# Shaping a helical minibinder against a bacterial DUF3990 protein

The target, a bacterial DUF3990 domain-containing protein: MTLYHGSNIKVNSPKLLKTQRSLDFGKGFYTTSDFEQARKWAERTARIRESGEGVVSCYEFPDSAFESLSVLRFEKADAAWLEYVTKNRRGNETVSDYDLVVGPVANDQTFPTILLYLDGYIDAQSAIRQLLPQKLKDQYTFKTEKSLSLLRFVEGRKI

The starting minibinder, 63 residues long: QRAIDYPDEDILNYIRGLERVVWEAFEGTPEEKEALFEKVRRRLIRRYRGSDDPEIREALAAL

Modelled complex:
């Protein structure tokens, strides 16, 4: 399958950065199967770093790799997903027993709901009710060097 | 370095989406929803009024 990573630079050799901020799925190398989502990430990163217009790095990831990896998969933005994201965003769960975490990624339409929950203004039931109807794109977060070794760089696309 | 809970783009999405999400996600009377909106609005303004991102400042002013 093809995976994409958006940044201000081309990433030929992805690495796990010890100083990385813990995001929705914790520390790791973040990819998506959706080119447009990766393009938005690239545009945002280039703007924040005041560097270029952005680059989408494209990778091949063999479907058979899922059988050799320990994978945590969320099918939807449910209670288990929300608990996992919440722990990671609060910095409580920065180490994982998994090689790869796969699941829905928040977008501009759903992110305010997550922040209202994280800030304690709404409860989990209210947050999930808003999130479950959404057609969210998949995020593939590589947590280990073993998983990264199966990700093959193909090209960088300037956006 | 400072612990920044949210990147600027997430803050911008929060500010711009707040009213819609309060009315859609929160169950309550119109008065309860307005009270929630006003509480979050005041906190966002207080928390981010010093932002050097002009888009965030503009979004706060429209809030």
């Amino acid at each position: 399958m093809t995976l994409y990573h958006g940044s201000n630079i081309k990433v030929n050799s992805p690495k796990l950065l010890k100083t990385q901020r813990s995001l929705d799925f914790g520390k790791g190398f973040y990819t998506t199967s959706d080119f447009e989502q990766a393009r938005k990430w690239a545009e945002r990163t280039a703007r924040i770093r005041e560097s270029g217009e952005g680059v989408v790095s494209c990778y091949e990831f063999p479907d058979s790799a899922f059988e050799s990896l320990s994978v945590l998969r969320f099918e939807k933005a449910d209670a288990a997903w929300l608990e996992y994201v919440t722990k990671n965003r609060r910095g409580n769960e920065t180490v994982s027993d998994y090689d790869l975490v796969v699941g829905p990624v928040a977008n501009d339409q759903t992110f305010p709901t997550i922040l209202l929950y994280l800030d304690g203004y709404i409860d989990a039931q209210s947050a999930i009710r808003q999130l479950l109807p959404q057609k969210l794109k998949d995020q593939y977060t590589f947590k280990t060097e073993k998983s990264l070794s199966l990700l093959r760089f193909v090209e960088g696309r300037k956006i | 370095q400072r612990a920044i809970d949210y990147p600027d783009e997430d803050i911008l999405n929060y500010i711009r989406g707040l009213e819609r999400v309060v009315w859609e996600a929160f169950e309550g009377t119109p008065e309860e929803k307005e009270a929630l909106f006003e509480k979050v609005r005041r906190r966002l303004i207080r928390r981010y009024r010093g932002s050097d991102d002009p888009e965030i400042r503009e979004a706060l002013a429209a809030l």

The site centered on a hydrophobic stretch of target helix bearing Phe111, Pro112, Leu115 and Leu116, with Tyr121 and Ile122 in the following loop. Around it lay the target's charged Arg44, Arg89, Asp108, Asp119 and Arg129. The binder laid its first helix across this surface and its second against Tyr121.

All structures and binding changes were computational predictions, not laboratory measurements. Each variant was compared with the template, the best design up to that point.

## 1. V40Y

This swap in the binder's second helix ranked lower. Val40 had rested against the target's Leu116 and Tyr121, and with tyrosine the binder could not be placed reliably. The aromatic ring was probably too large for that space.

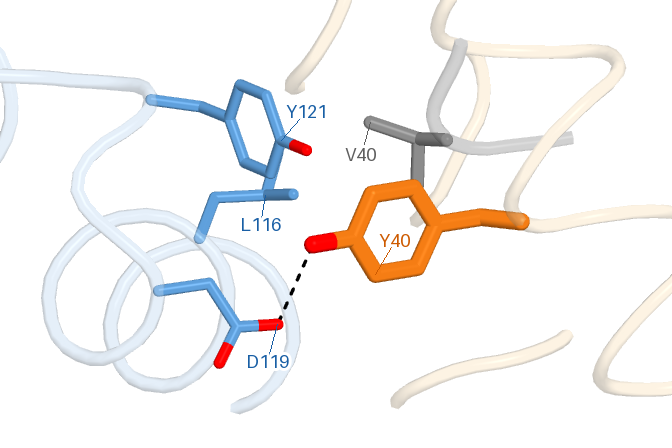
V40Y with the old side chain in gray, the new in orange, and target Leu116, Asp119 and Tyr121 in blue. Only one of the repeated predictions is pictured each time, with dashes for its possible hydrogen bonds; the text follows the consensus of the predictions, so the two can differ.

## 2. D10V, Y14L and A25G

Together, these first-helix swaps were computed to be strongly unfavorable, leaving no trustworthy complex. Binder Asp10 had formed a salt bridge with target Arg89, binder Tyr14 had hydrogen-bonded to Asp119 while covering the hydrophobic stretch, and binder Ala25 had touched Gln130. Valine and leucine cannot make those polar links, and glycine tends to loosen helices, but the blame could not be divided.

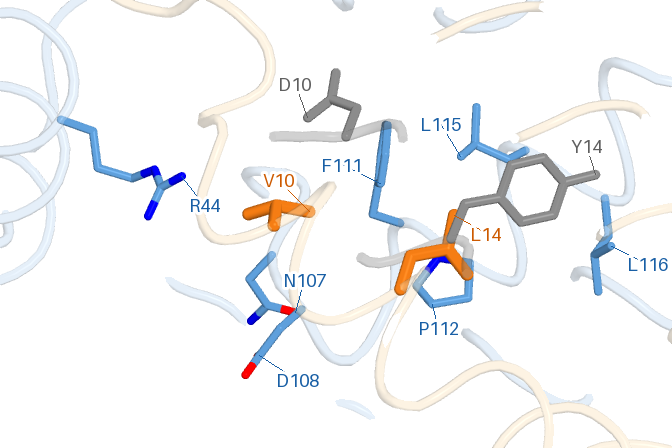
Y14L and D10V with target Arg44, Asn107, Asp108, Phe111, Pro112, Leu115 and Leu116.

## 3. E9I

This first-helix swap was computed to be neutral and was not kept. Isoleucine preserved the glutamate's contact with target Arg44 and also reached target Ile48. Elsewhere, binder Asp5 gained a salt bridge to target Arg21, while binder Tyr14 lost touch with Pro112.

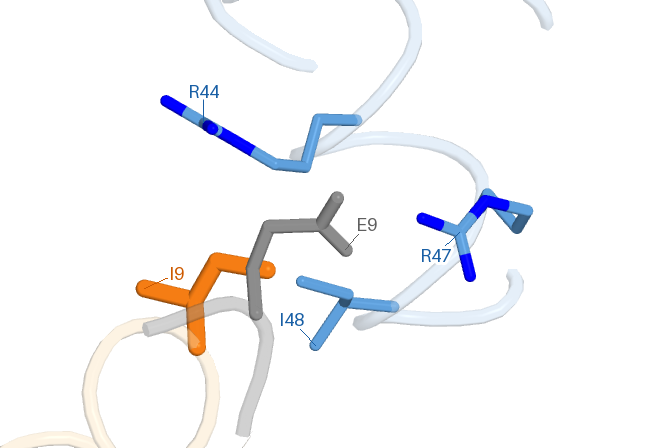
E9I beside target Arg44, Arg47 and Ile48.

## 4. F26Y

The variant ranked higher and became the template. In the loop after the binder's first helix, both rings lay against target Ile122. A hydroxyl may suit this edge of the interface by facing water, but no new hydrogen bond appeared to explain the gain.

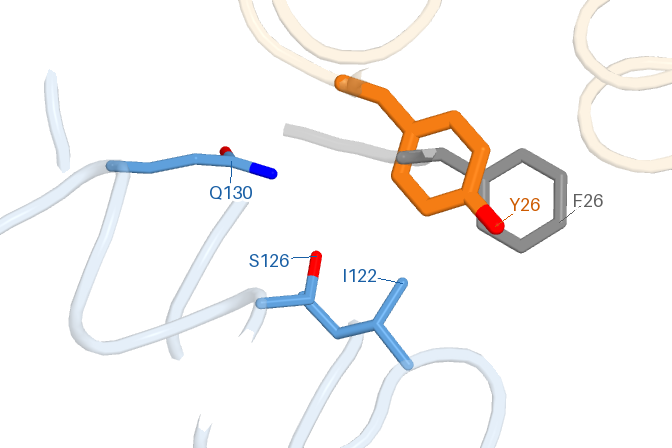
F26Y with target Ile122, Ser126 and Gln130.

## 5. V21L

Leucine at this first-helix position ranked far lower. Binder Val21 had nestled against the target's Pro112 and Leu116, whereas the variant had no dependable binding geometry. Since both side chains are hydrophobic, the likely problem was fit, with little room for a longer residue.

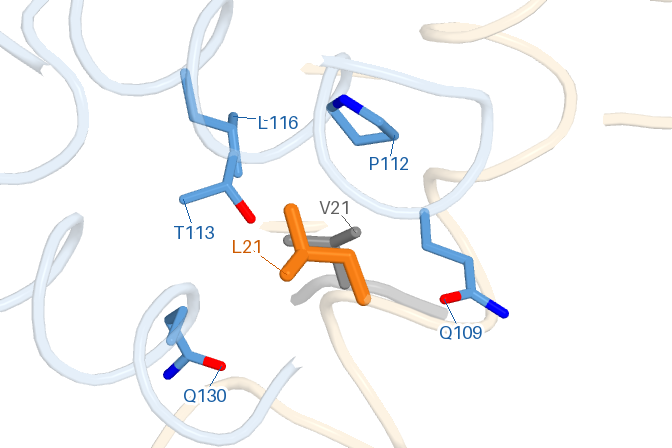
V21L among target Gln109, Pro112, Thr113, Leu116 and Gln130.

## 6. Y6E

This swap in the binder's opening loop was computed to be unfavorable. Tyr6 had touched target Leu115 and hydrogen-bonded to Asp119. Glutamate instead paired with target Arg49 as the binder shifted, and binder Tyr14 lost its packing against Asp119. Repulsion from that aspartate may have driven the move.

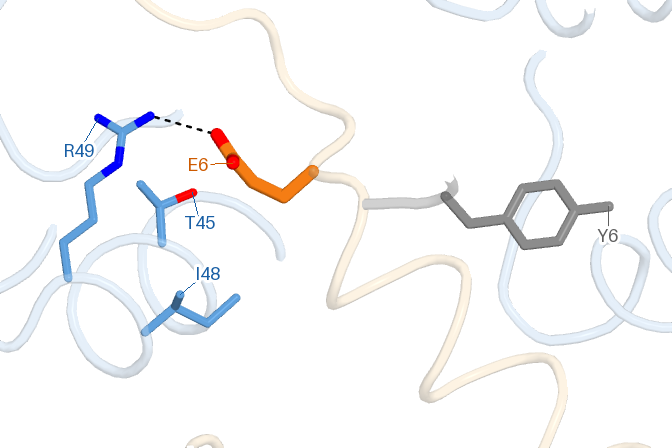
Y6E, with the old binder laid onto the new pose, near target Thr45, Ile48 and Arg49.

## 7. Y14E

The variant ranked far below the template, and its placement was uncertain. From the first helix, Tyr14 had covered the target's Leu115 and Leu116 and hydrogen-bonded to Asp119. Glutamate presumably mismatched both features, bringing a negative charge to a greasy surface beside another carboxylate.

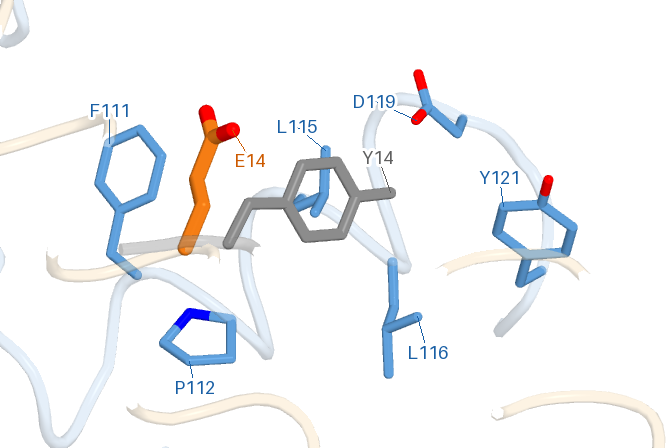
Y14E with target Phe111, Pro112, Leu115, Leu116, Asp119 and Tyr121.

## 8. L18I

This first-helix swap ranked lower. Leu18 had only grazed target Leu116, and isoleucine made fuller contact, so the contacts did not account for the loss. Branching close to the backbone may have suited the helix less well.

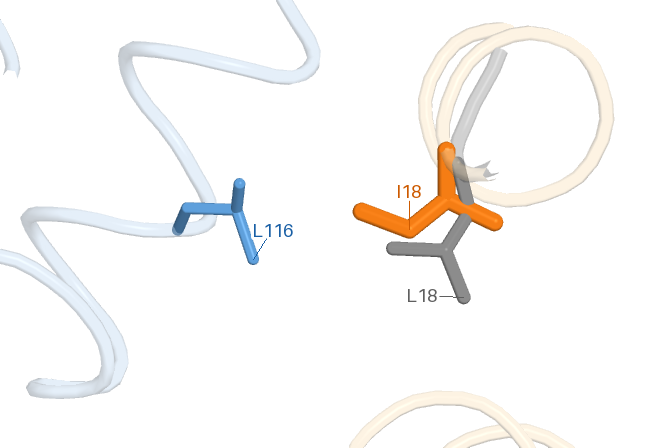
L18I next to target Leu116.

## 9. N13S

Serine was computed to be favorable here and joined F26Y in the template. On the binder's first helix, Asn13 had merely brushed the target's Asp108, Phe111 and Pro112. Serine hydrogen-bonded to Asp108 and settled against Phe111, suggesting that the shorter side chain put its polar group at a better distance.

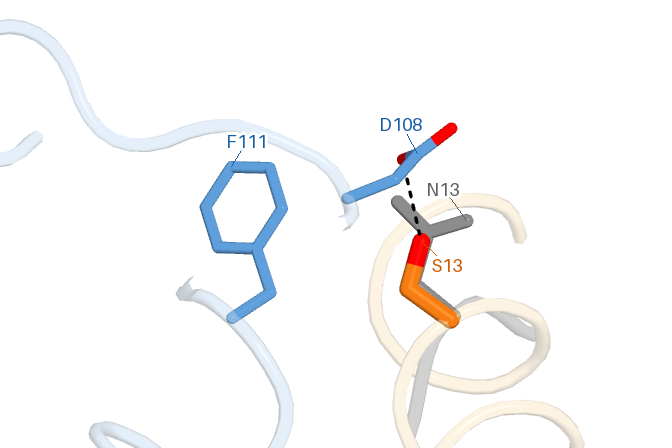
N13S with target Asp108 and Phe111.

## 10. Y6R

The variant ranked higher and was carried forward. The binder shifted, and its residue 6 left Leu115 and Asp119 for the target's Leu23, Tyr30 and Trp41. There the arginine formed a salt bridge with target Asp24 and a hydrogen bond with Gln139, despite lying near the like-charged Arg89.

Binder Arg43 also gained a salt bridge to Asp119, while binder Ser13 kept contact with Asp108 but lost its hydrogen bond. The gain may have reflected the whole rearrangement.

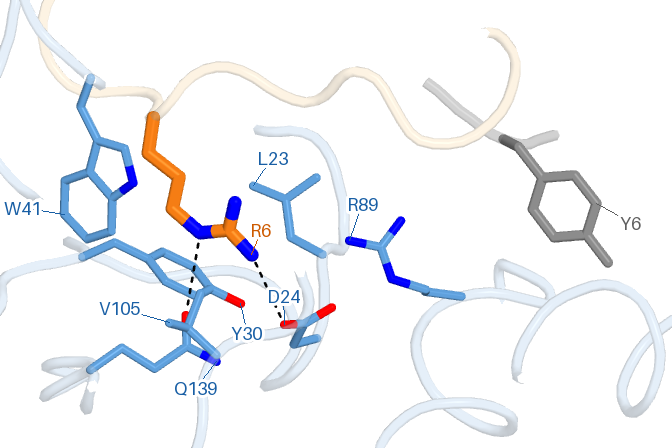
Y6R, with the old binder laid onto the new pose, among target Leu23, Asp24, Tyr30, Trp41, Arg89, Val105 and Gln139.

## 11. D52R

This charge reversal ranked level with the template, which stayed in place. Neither residue made lasting contact with the target from this binder loop, which probably explains the indifference. A new hydrogen bond between binder Arg43 and target Tyr121 brought no evident advantage.

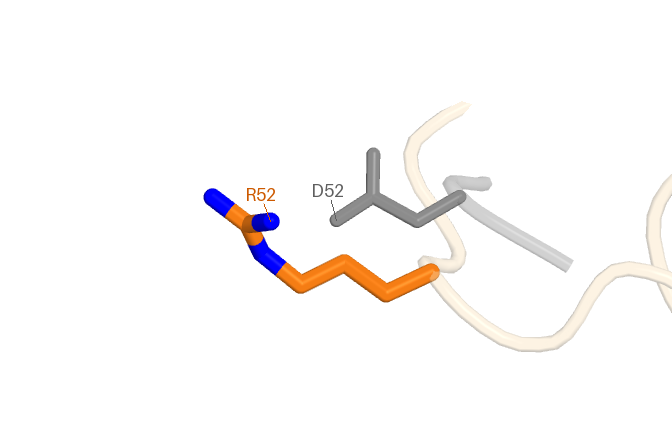
D52R, with no target residue near enough to draw.

## 12. A3Y, R20H and E55D

The combination was computed to be highly unfavorable. In the binder's opening loop, Tyr3 spread over the target's Ile9, Val11, Leu17 and Phe29. On its third helix, Asp55 kept a salt bridge to target Arg44 and added one to target Arg47.

Against these gains, His20 on the first helix lost the arginine's hydrogen bond to the backbone of target Gln109, and binder Arg43 came away from Tyr121. Those losses may have dominated, although no swap was tested alone.

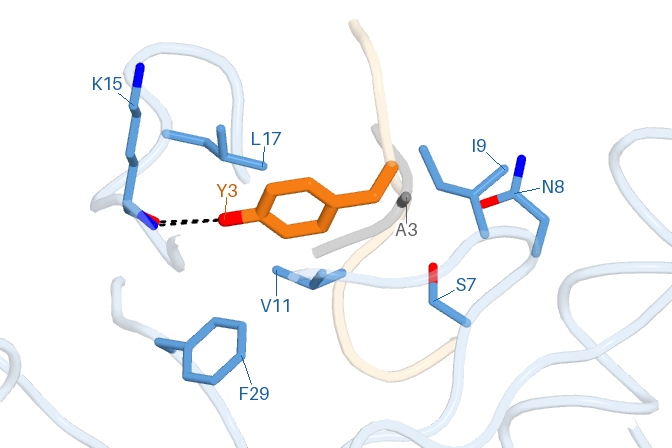
A3Y with target Ser7, Asn8, Ile9, Val11, Lys15, Leu17 and Phe29.

## 13. D8I

This swap near the start of the first helix ranked lower. Binder Asp8 had formed salt bridges with the target's Arg21 and Arg89, while isoleucine found no stable partner. The binder shifted and its Arg6 turned to Asp119, suggesting that the carboxylate had helped anchor the template's pose.

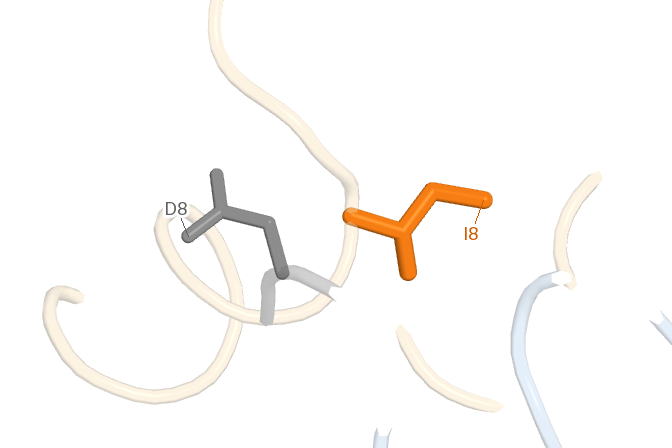
D8I, with the old binder laid onto the new pose and no target residue close enough to show.

## 14. K39A

Alanine at this second-helix position ranked much lower. Lys39 had lain against target Tyr121, which the methyl group could scarcely reach. Lysine's long hydrocarbon stem probably served as a packing surface for the ring, a role that needs no salt bridge.

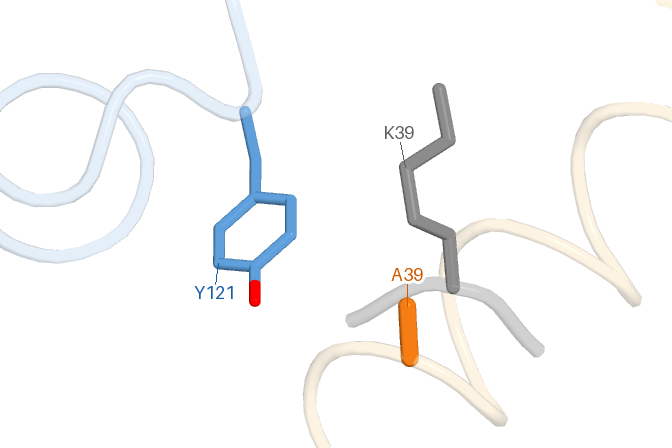
K39A beside target Tyr121.

## 15. R43K

This second-helix swap left the ranking essentially unchanged and was not adopted. Arg43 had touched target Tyr121 and formed a salt bridge with Asp119, while lysine only skimmed both. Either the bridge contributed little, or new contacts elsewhere, such as binder Val21 with target Thr113, compensated.

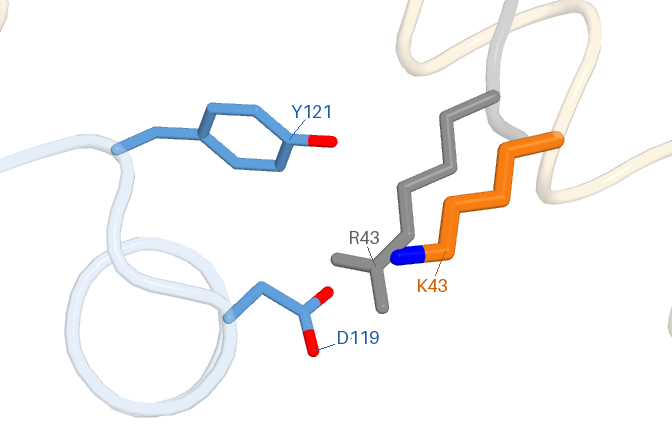
R43K with target Asp119 and Tyr121.

## 16. R6Y, D10E and R43L

These swaps were jointly computed to be favorable and gave a new template. The pose shifted, and the binder's restored Tyr6 met the target's Leu115 and Leu118 and again hydrogen-bonded to Asp119. Binder Glu10 retained the salt bridge to Arg89 and the contact with Phe111. Binder Leu43 stayed against Tyr121 but gave up the bridge to Asp119, against which binder Tyr14 packed once more.

No single swap could be credited. Because arginine had earlier outranked tyrosine at position 6, the preference there may depend on the other residues.

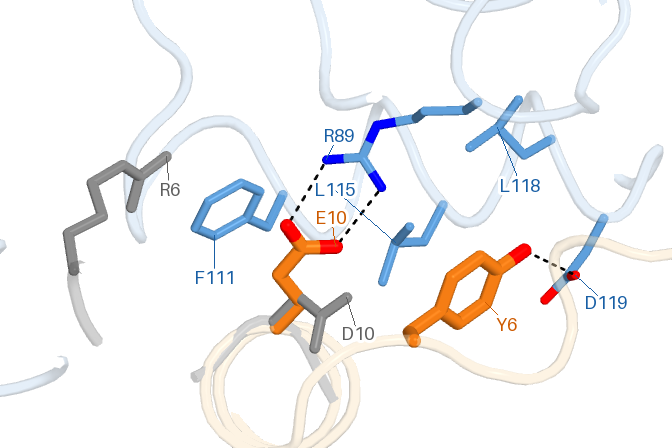
R6Y and D10E, with the old binder laid onto the new pose, near target Arg89, Phe111, Leu115, Leu118 and Asp119.

## What this target wants from a binder

Variant 16 was the best overall, differing from the start by D10E, N13S, F26Y and R43L. It ranked far higher than the starting design, and its interface was predicted with confidence.

Its sequence: QRAIDYPDEEILSYIRGLERVVWEAYEGTPEEKEALFEKVRRLLIRRYRGSDDPEIREALAAL

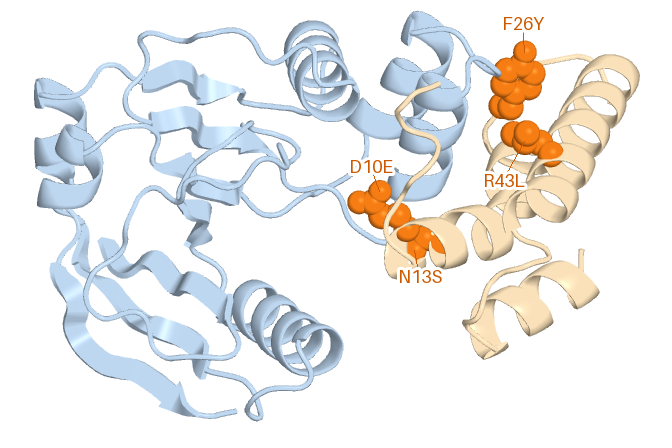
The final complex, with the target in pale blue, the binder in pale orange and side chains that differ from the start as orange spheres.

At the center, the predictions favored close-fitting hydrophobic residues around target Leu116: binder Leu18, Val21 and Val40, with Tyr14 supplying both a ring and a hydrogen bond to Asp119. Target Tyr121 was best served by a bed of hydrocarbon from binder Leu36, Val40, Leu43 and the stem of Lys39.

At the rim, the favored design offered an acid at binder position 10 for target Arg89, a small hydroxyl at 13 for Asp108, arginine at 20 for the Gln109 backbone and tyrosine at 26 for Ile122. Position 6 accepted tyrosine or arginine, in different poses.

The predictions argued against larger residues at binder positions 21 and 40, isoleucine at 8 or 18, glutamate at 6 or 14, and trimming Lys39 to alanine.